Researcher: The target is an HTH gntR-type domain-containing protein.

Target sequence: MAEPTSETYRIYATLPAQIAVRIGQAIVDGEFAPGEKLREVDLASRFGVSRASVREALRSVEREGLVTILPQRGAQVTALSAPEVQDVFDIRASLMGLVCHRFTTSATPQMRQQLDRLLKELRAARDDGEAYSRASLAISEFCVRNVGSRRLADLVLSFARQTARYNRLSFASAERRRQSLANWRGLVAAVTGGDAPEAERLARQLVLDTRDTALKMLADEKG

Starting minibinder: LKFNLDPDLLSPSEKIAYIFFFDEFQEEKKEANFGDEEERQAFEKEFQEEYDDMEEAFKRNRR

The two are predicted to dock like this:
């Protein structure tokens, strides 16, 4: 073992797993629209790999809920209905509430300090929707990845990916960014004060505010 | 900068939020180099708007 301690152990995913990560990220980033067909030939050409590898990758992305594979119609980006959007956001809200509750009870002074730095970065991004979206994701992911439960973190991140489109689009609105920043200031204060029930309540509210925006976007798309 | 705070009405986490906000405002004010009165008023207006956003959010979240 030449270098186990200066670098994290290198665990290489299979080729299909690496392709699945790339497809999933492209969906999250909005490169593929909801309902868009994902043709194996096109993806194989795009990533420079075999169709078999793409097919296996698409099944993996389907298990994450980002792709729907229909009999005899192939794969497409999942398009959530309004009830499904509500269901996914309601689950996200409960899980994020649990994350912030447990984060608050286990937070070290160093974790609270990092949270404060991320809040300052969020405020610094307040006038740029894309920058704000990235900063908002960073502070959320910090809490999730530091909750001390891999199962909980994996679950939250999976559901968050399914609705990432709405999070990103909502922050095009300056009013939504201001509301979001004000709510994050309250949540970080609850964490700093050790108030786990309040942190849980505010974390749920942050997610439910985005849900309400998402449902409005879906209503406007049909009108 | 006008803050309408009654400590008896604030929860512990709300008190912490306002303390951090006021510290941030004072810190940035000390580091600012305003070229004229207009720049100073714009700075204070921005922080006033953020305070108002916090107060609105906290009132909404209590319901």
């Amino acid at each position: 073992m030449a270098e186990p301690t200066s670098e994290t152990y290198r665990i290489y995913a299979t080729l299909p797993a690496q392709i699945a990560v790339r497809i999933g990220q492209a969906i999250v980033d909005g490169e593929f629209a909801p309902g868009e067909k994902l043709r194996e030939v096109d993806l194989a050409s795009r990533f420079g790999v075999s169709r078999a590898s793409v097919r296996e990758a698409l099944r993996s992305v389907e298990r994450e809920g980002l792709v729907t594979i229909l009999p005899q119609r192939g794969a497409q980006v999942t398009a959530l209905s309004a009830p499904e959007v509500q269901d996914v956001f309601d689950i996200r809200a409960s899980l994020m509430g649990l994350v912030c509750h447990r984060f608050t009870t286990s937070a070290t002074p160093q974790m609270r300090q990092q949270l404060d730095r991320l809040l300052k970065e969020l405020r610094a991004a307040r006038d740029d929707g894309e920058a704000y979206s990235r900063a908002s994701l960073a502070i959320s992911e910090f809490c999730v990845r530091n909750v001390g439960s891999r199962r909980l973190a994996d679950l939250v991140l999976s559901f968050a990916r399914q609705t990432a489109r709405y999070n990103r689009l909502s922050f095009a609105s300056a009013e939504r960014r201001r509301q979001s920043l004000a709510n994050w200031r309250g949540l970080v204060a609850a964490v700093t004060g050790g108030d786990a029930p309040e942190a849980e309540r505010l974390a749920r509210q942050l997610v439910l505010d985005t849900r309400d925006t998402a449902l409005k976007m879906l209503a406007d798309e049909k009108g | 900068l006008k803050f309408n705070l009654d400590p008896d009405l604030l929860s512990p986490s709300e008190k912490i939020a306002y303390i951090f906000f006021f510290d941030e405002f004072q810190e940035e004010k000390k580091e600012a180099n305003f070229g004229d009165e207009e720049e100073r008023q714009a700075f204070e207006k921005e922080f006033q708007e953020e305070y108002d956003d916090m107060e609105e959010a906290f009132k909404r979240n209590r319901r």

All structures and binding outcomes here are computed rather than measured.

In the binder's second helix, F47 rests against target R123, and M54 against target A182 and R185. Weaker or stronger: the binder with F47D+M54V?

Modeller: Far weaker, by prediction, with no reliable bound arrangement. Both swaps remove nonpolar surface, which may be the cause, but their effects cannot be separated. The starting design remains our template, the best so far.

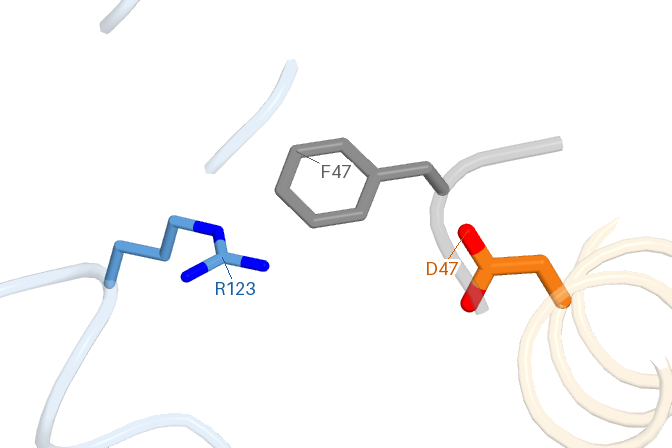
F47D overlaid on the template's pose near target R123, with the old side chain gray, the new one orange and target residues blue. Here and below, any dashes link polar atoms that lie close in one sampled model; the discussion ignores those that don't recur across predictions.

Researcher: Binder D53 lies against target R178 and forms a salt bridge with it. Briefly, how does D53E change binding?

Modeller: It erodes predicted binding severely, leaving the binder's placement uncertain. Glutamate keeps the charge but adds a carbon, so reach probably matters here.

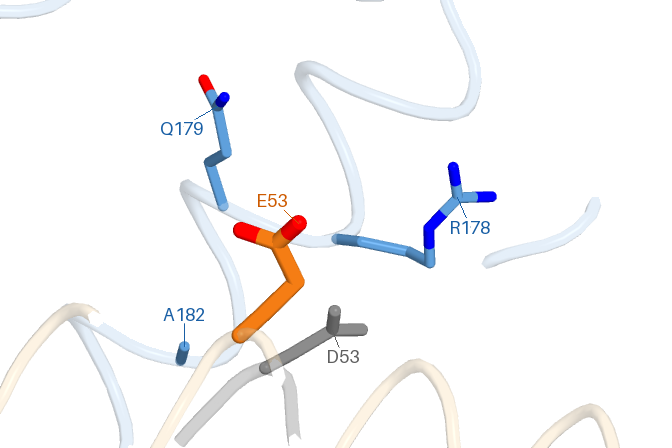
D53E with target R178, Q179 and A182.

Researcher: Binder A57, on the second helix, only grazes target A182 and N183. Suppose A57L is introduced. What happens to binding?

Modeller: It is predicted to improve, and this mutant becomes the template. Leucine nestles against target N183 and L202, probably filling space that alanine leaves empty. Binder N61 also shifts, leaving N183 and L202 to lie against target R201 and trading its backbone hydrogen bond there for a side-chain one.

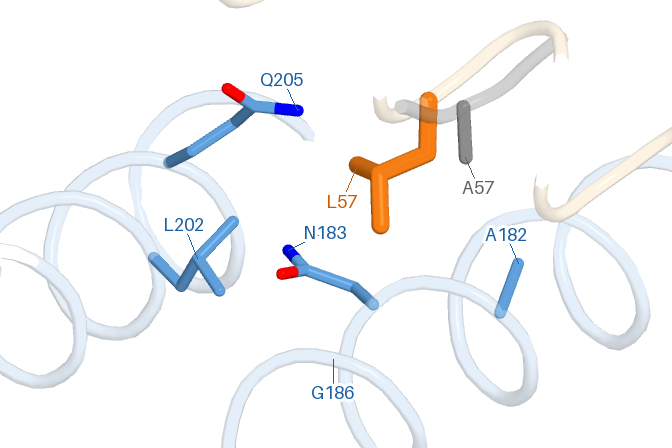
A57L with target A182, N183 and L202.

Researcher: Binder E50 sits against target R123 and makes salt bridges to R123, R126 and R185. Is the E50D mutant weaker or stronger?

Modeller: Much weaker in the prediction, and no convincing complex emerges. Aspartate is presumably too short to span that arginine cluster.

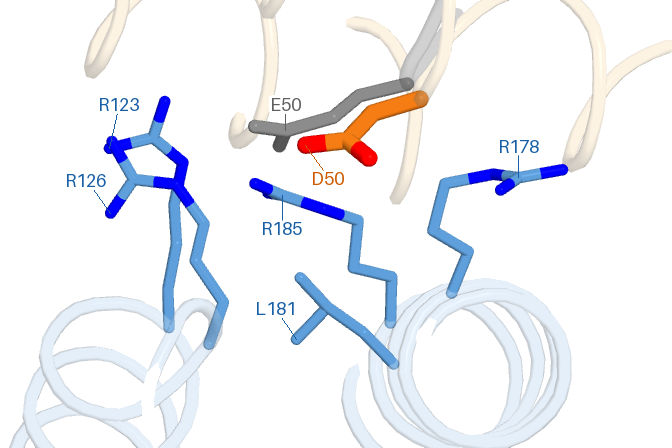
E50D overlaid on the template's pose, with target R123, R126 and R185.

Researcher: Binder L9, in a loop, has no lasting target contact, while F47 meets target R123. What does L9K+F47W do to binding?

Modeller: It boosts predicted binding, and both swaps enter the template. K9 makes no steady contact either, W47 stays against R123, and binder E24 loses its salt bridge to that arginine. The broader ring may support the arginine better, though this pair alone cannot assign credit.

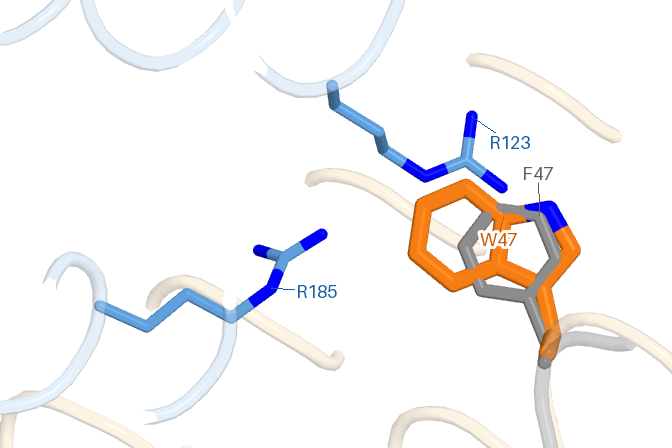
F47W with target R123 and R185.

Researcher: Binder A17, on the first helix, brushes target R185 and A189. What would happen with A17R?

Modeller: Binding is expected to weaken sharply, with no dependable docking. A long, positive side chain probably lacks room here and may repel R185.

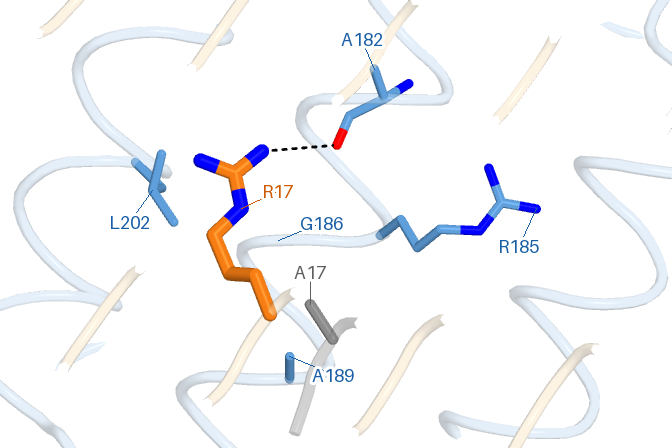
A17R with target R185, G186 and A189.

Researcher: Take that same alanine together with binder D53, the partner of target R178. Weaker or stronger with A17I+D53N?

Modeller: Far weaker, as modelled, and the binder finds no clear position. Isoleucine may crowd the interface, while asparagine lacks the charge for a salt bridge. Either or both could be responsible.

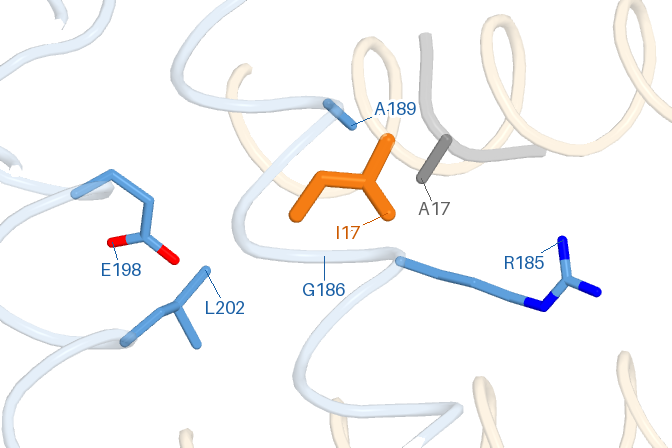
A17I with target R185, G186 and A189.

Researcher: Binder W47 leans on target R123. How does W47Y affect binding?

Modeller: It erodes computed binding. Tyrosine still touches R123 and adds a hydrogen bond, binder E24 regains its bridge to R123, and binder M54 gains contact with target A182. Those gains do not explain the decline; tryptophan's larger face may simply matter more.

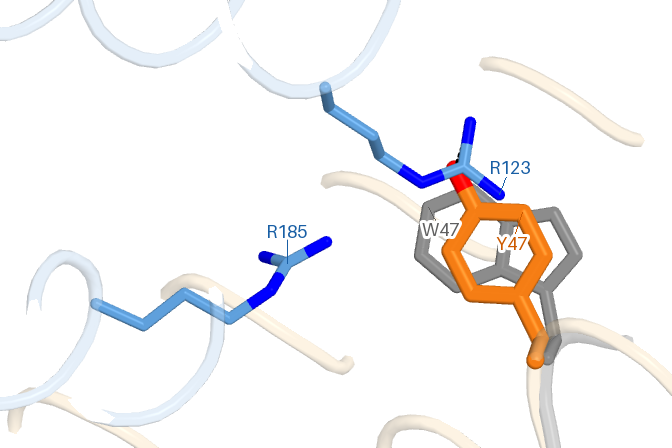
W47Y with target R123 and R185.

Researcher: Binder E46, on the second helix, pairs with target R126 but sits near the like-charged target D127. Suppose we introduce E46R?

Modeller: Binding is predicted to weaken. R46 bridges to D127 but now lies against positive R126, and binder M54 loses contact with target R185. Pairing with R126 appears to be the more valuable option.

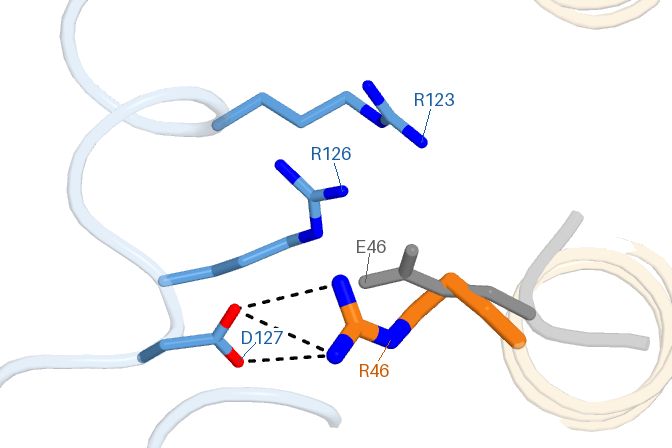
E46R with target R123, R126 and D127.

Researcher: Binder L57 fits against target N183 and L202. Does L57Q make binding weaker or stronger?

Modeller: Much weaker, according to the prediction. Glutamine touches target A182 and N183 and hydrogen-bonds to the latter, but gives up L202, and binder N61 loses its hydrogen bond to target R201. The new polar bond seems a poor substitute for hydrophobic contact.

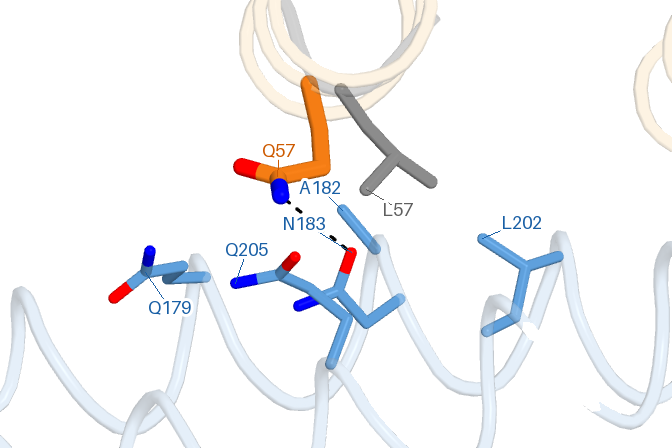
L57Q with target A182, N183 and L202.

Researcher: Binder E24, on the first helix, bridges to target R185, and L57 meets target N183 and L202. How does E24D+L57N change binding?

Modeller: It reduces predicted binding. D24 keeps the R185 bridge and adds one to target K120, while N57 touches only target A182. Losing L202 again is a plausible cause, although neither swap is isolated.

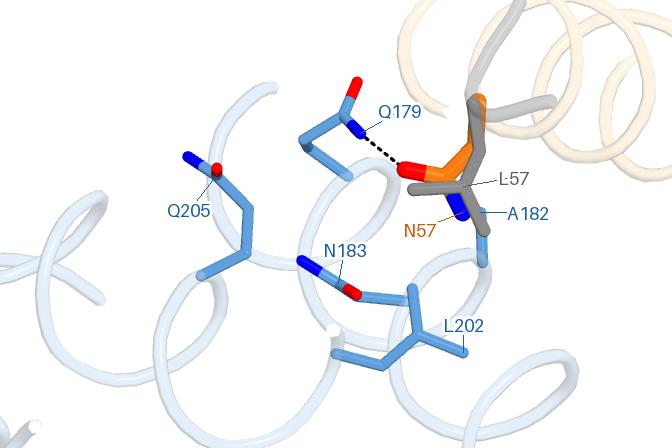
L57N with target A182, N183 and L202.

Researcher: Suppose W47F returns the binder residue lying on target R123 to phenylalanine. What happens?

Modeller: Predicted binding falls steeply, with no trustworthy bound structure. Since binder K9 is retained, this supports a contribution from tryptophan itself. The contacts do not explain why the drop is so large, given that earlier templates dock with phenylalanine.

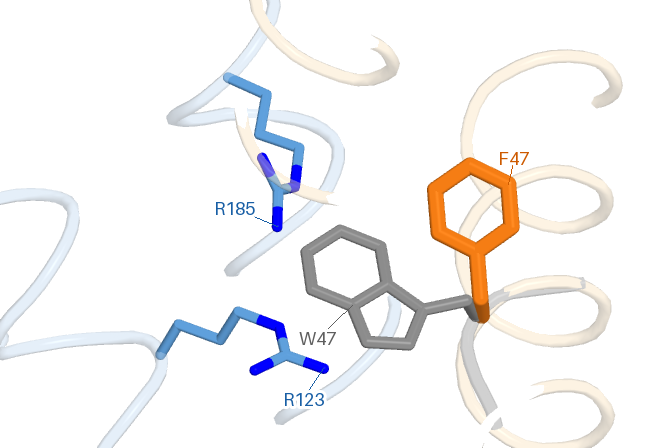
W47F overlaid on the template's pose, with target R123 and R185.

Researcher: In the template, binder M54 rests on target R185. Weaker or stronger with M54L?

Modeller: Stronger, by prediction, so L54 joins the template. It only skims target A182, R185 and G186, so added contact is not the explanation. Perhaps the less flexible leucine steadies the binder's helices.

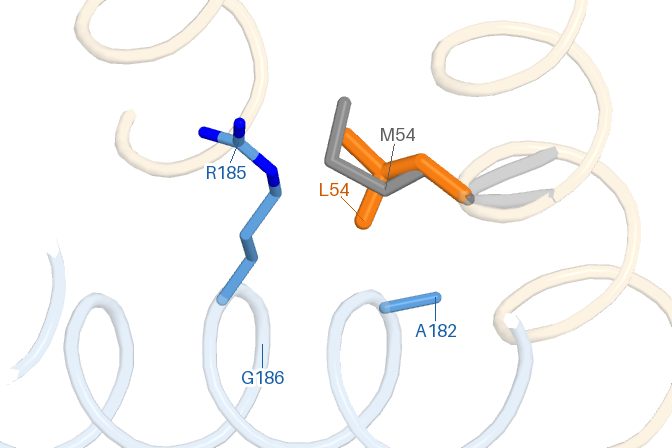
M54L with target A182, R185 and G186.

Researcher: Binder F20, on the first helix, touches target T192, while N33, in a binder loop, has no stable contact. What does F20Y+N33K do?

Modeller: It leaves predicted binding about as is, and the template stays. Y20 keeps the T192 contact and K33 engages nothing steadily, so the target probably sees much the same surface.

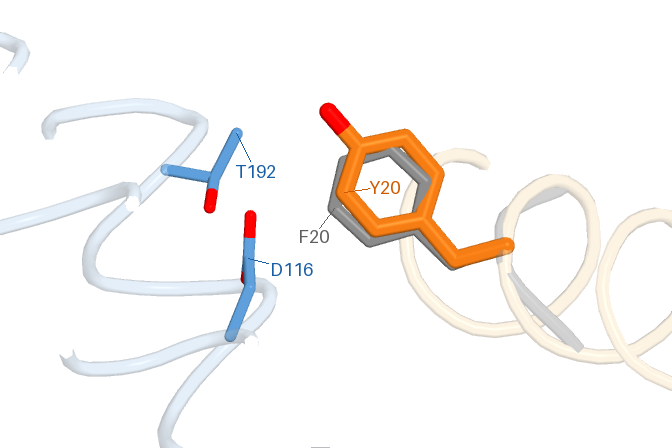
F20Y with target D116 and T192.

Researcher: Binder E24 has its salt bridge to target R185. What would follow from E24Q?

Modeller: Binding is expected to weaken. Glutamine still hydrogen-bonds to R185, which suggests that the negative charge itself contributes.

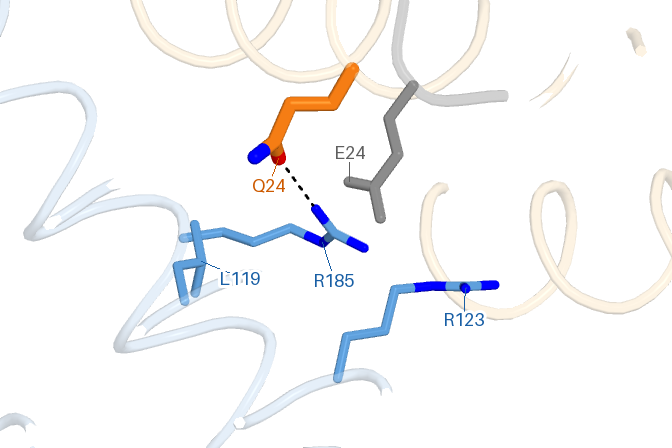
E24Q with target L119, R123 and R185.

Researcher: Binder F20 meets target T192, and F58, on the second helix, covers target G186. Weaker or stronger: the F20Y+F58I mutant?

Modeller: Weaker, as computed. Y20 holds on to T192, but I58 has no persistent target contact. That points tentatively to F58I, since glycine leaves an open patch that a large ring may reach better than isoleucine.

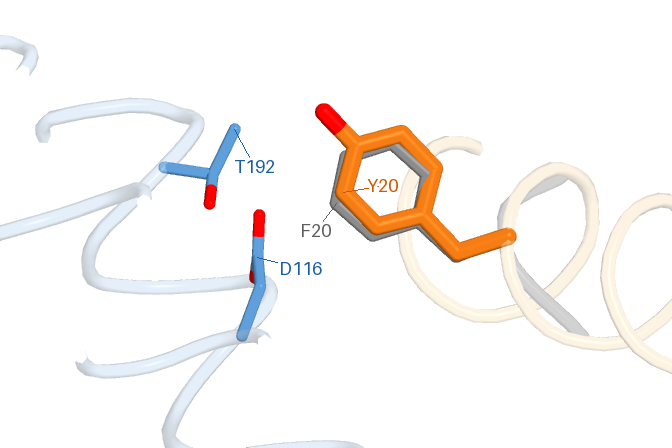
F20Y, from F20Y+F58I, with target D116 and T192.

Researcher: How does F20Y alone, at that contact with target T192, change binding?

Modeller: Predicted binding is essentially unchanged, so the template keeps F20. The ring still meets T192, and the hydroxyl seems to add little. This strengthens the case that F58I causes the previous loss.

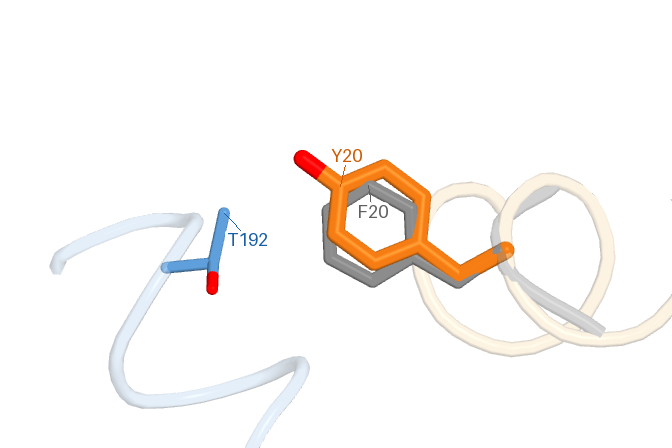
F20Y with target T192.

Researcher: Binder E50 bridges to target R123, R126 and R185. Suppose E50S is introduced?

Modeller: Binding is predicted to weaken greatly, with no well-defined complex. Serine is short and neutral. As aspartate also fares badly, this position probably needs glutamate's reach along with its charge.

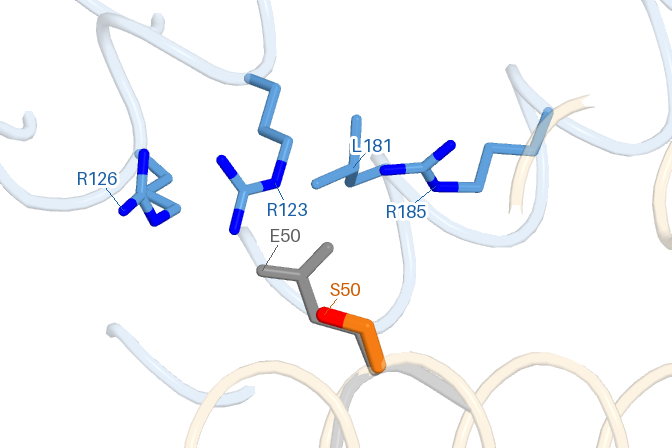
E50S overlaid on the template's pose, with target R123, R126 and R185.

Researcher: Which design comes out best overall?

Modeller: The one carrying L9K+F47W+M54L+A57L. It is predicted to bind far better than the start, with a confidently modelled interface.

Final sequence: LKFNLDPDKLSPSEKIAYIFFFDEFQEEKKEANFGDEEERQAFEKEWQEEYDDLEELFKRNRR

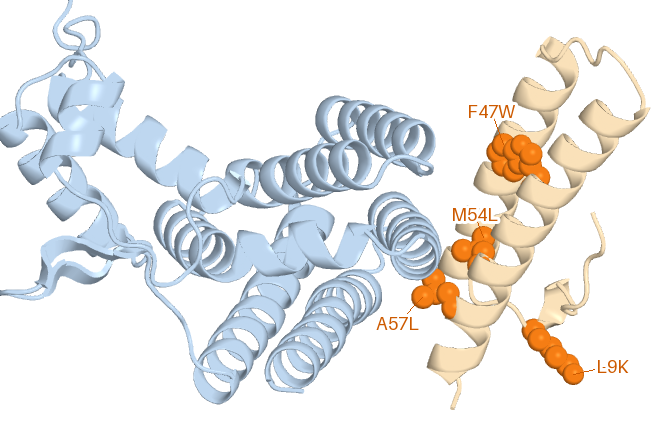
The final complex, with the target pale blue, the binder pale orange and side chains that differ from the start as orange spheres.

Researcher: What does this target want from a binder?

Modeller: The predictions favor acidic side chains facing its arginines: binder E50 among target R123, R126 and R185, E24 at R185, E46 at R126, and the shorter D53 at R178.

They also favor well-fitted nonpolar groups on the binder: tryptophan at 47 against target R123, leucine at 57 reaching target L202, phenylalanine at 58 over target G186, and leucine rather than methionine at 54. Position 20 accepts phenylalanine or tyrosine against target T192.

Binder S13, I16, F21, R60 and N61 complete the modelled interface, with R60 bridging to target D209, but no swap tests them.

The predictions argue against changing the length of the acids at binder positions 50 and 53, removing the negative charge at 24 or 50, or reversing it at 46. They also disfavor smaller rings at 47, polar amides at 57 and, probably, bulky replacements for A17.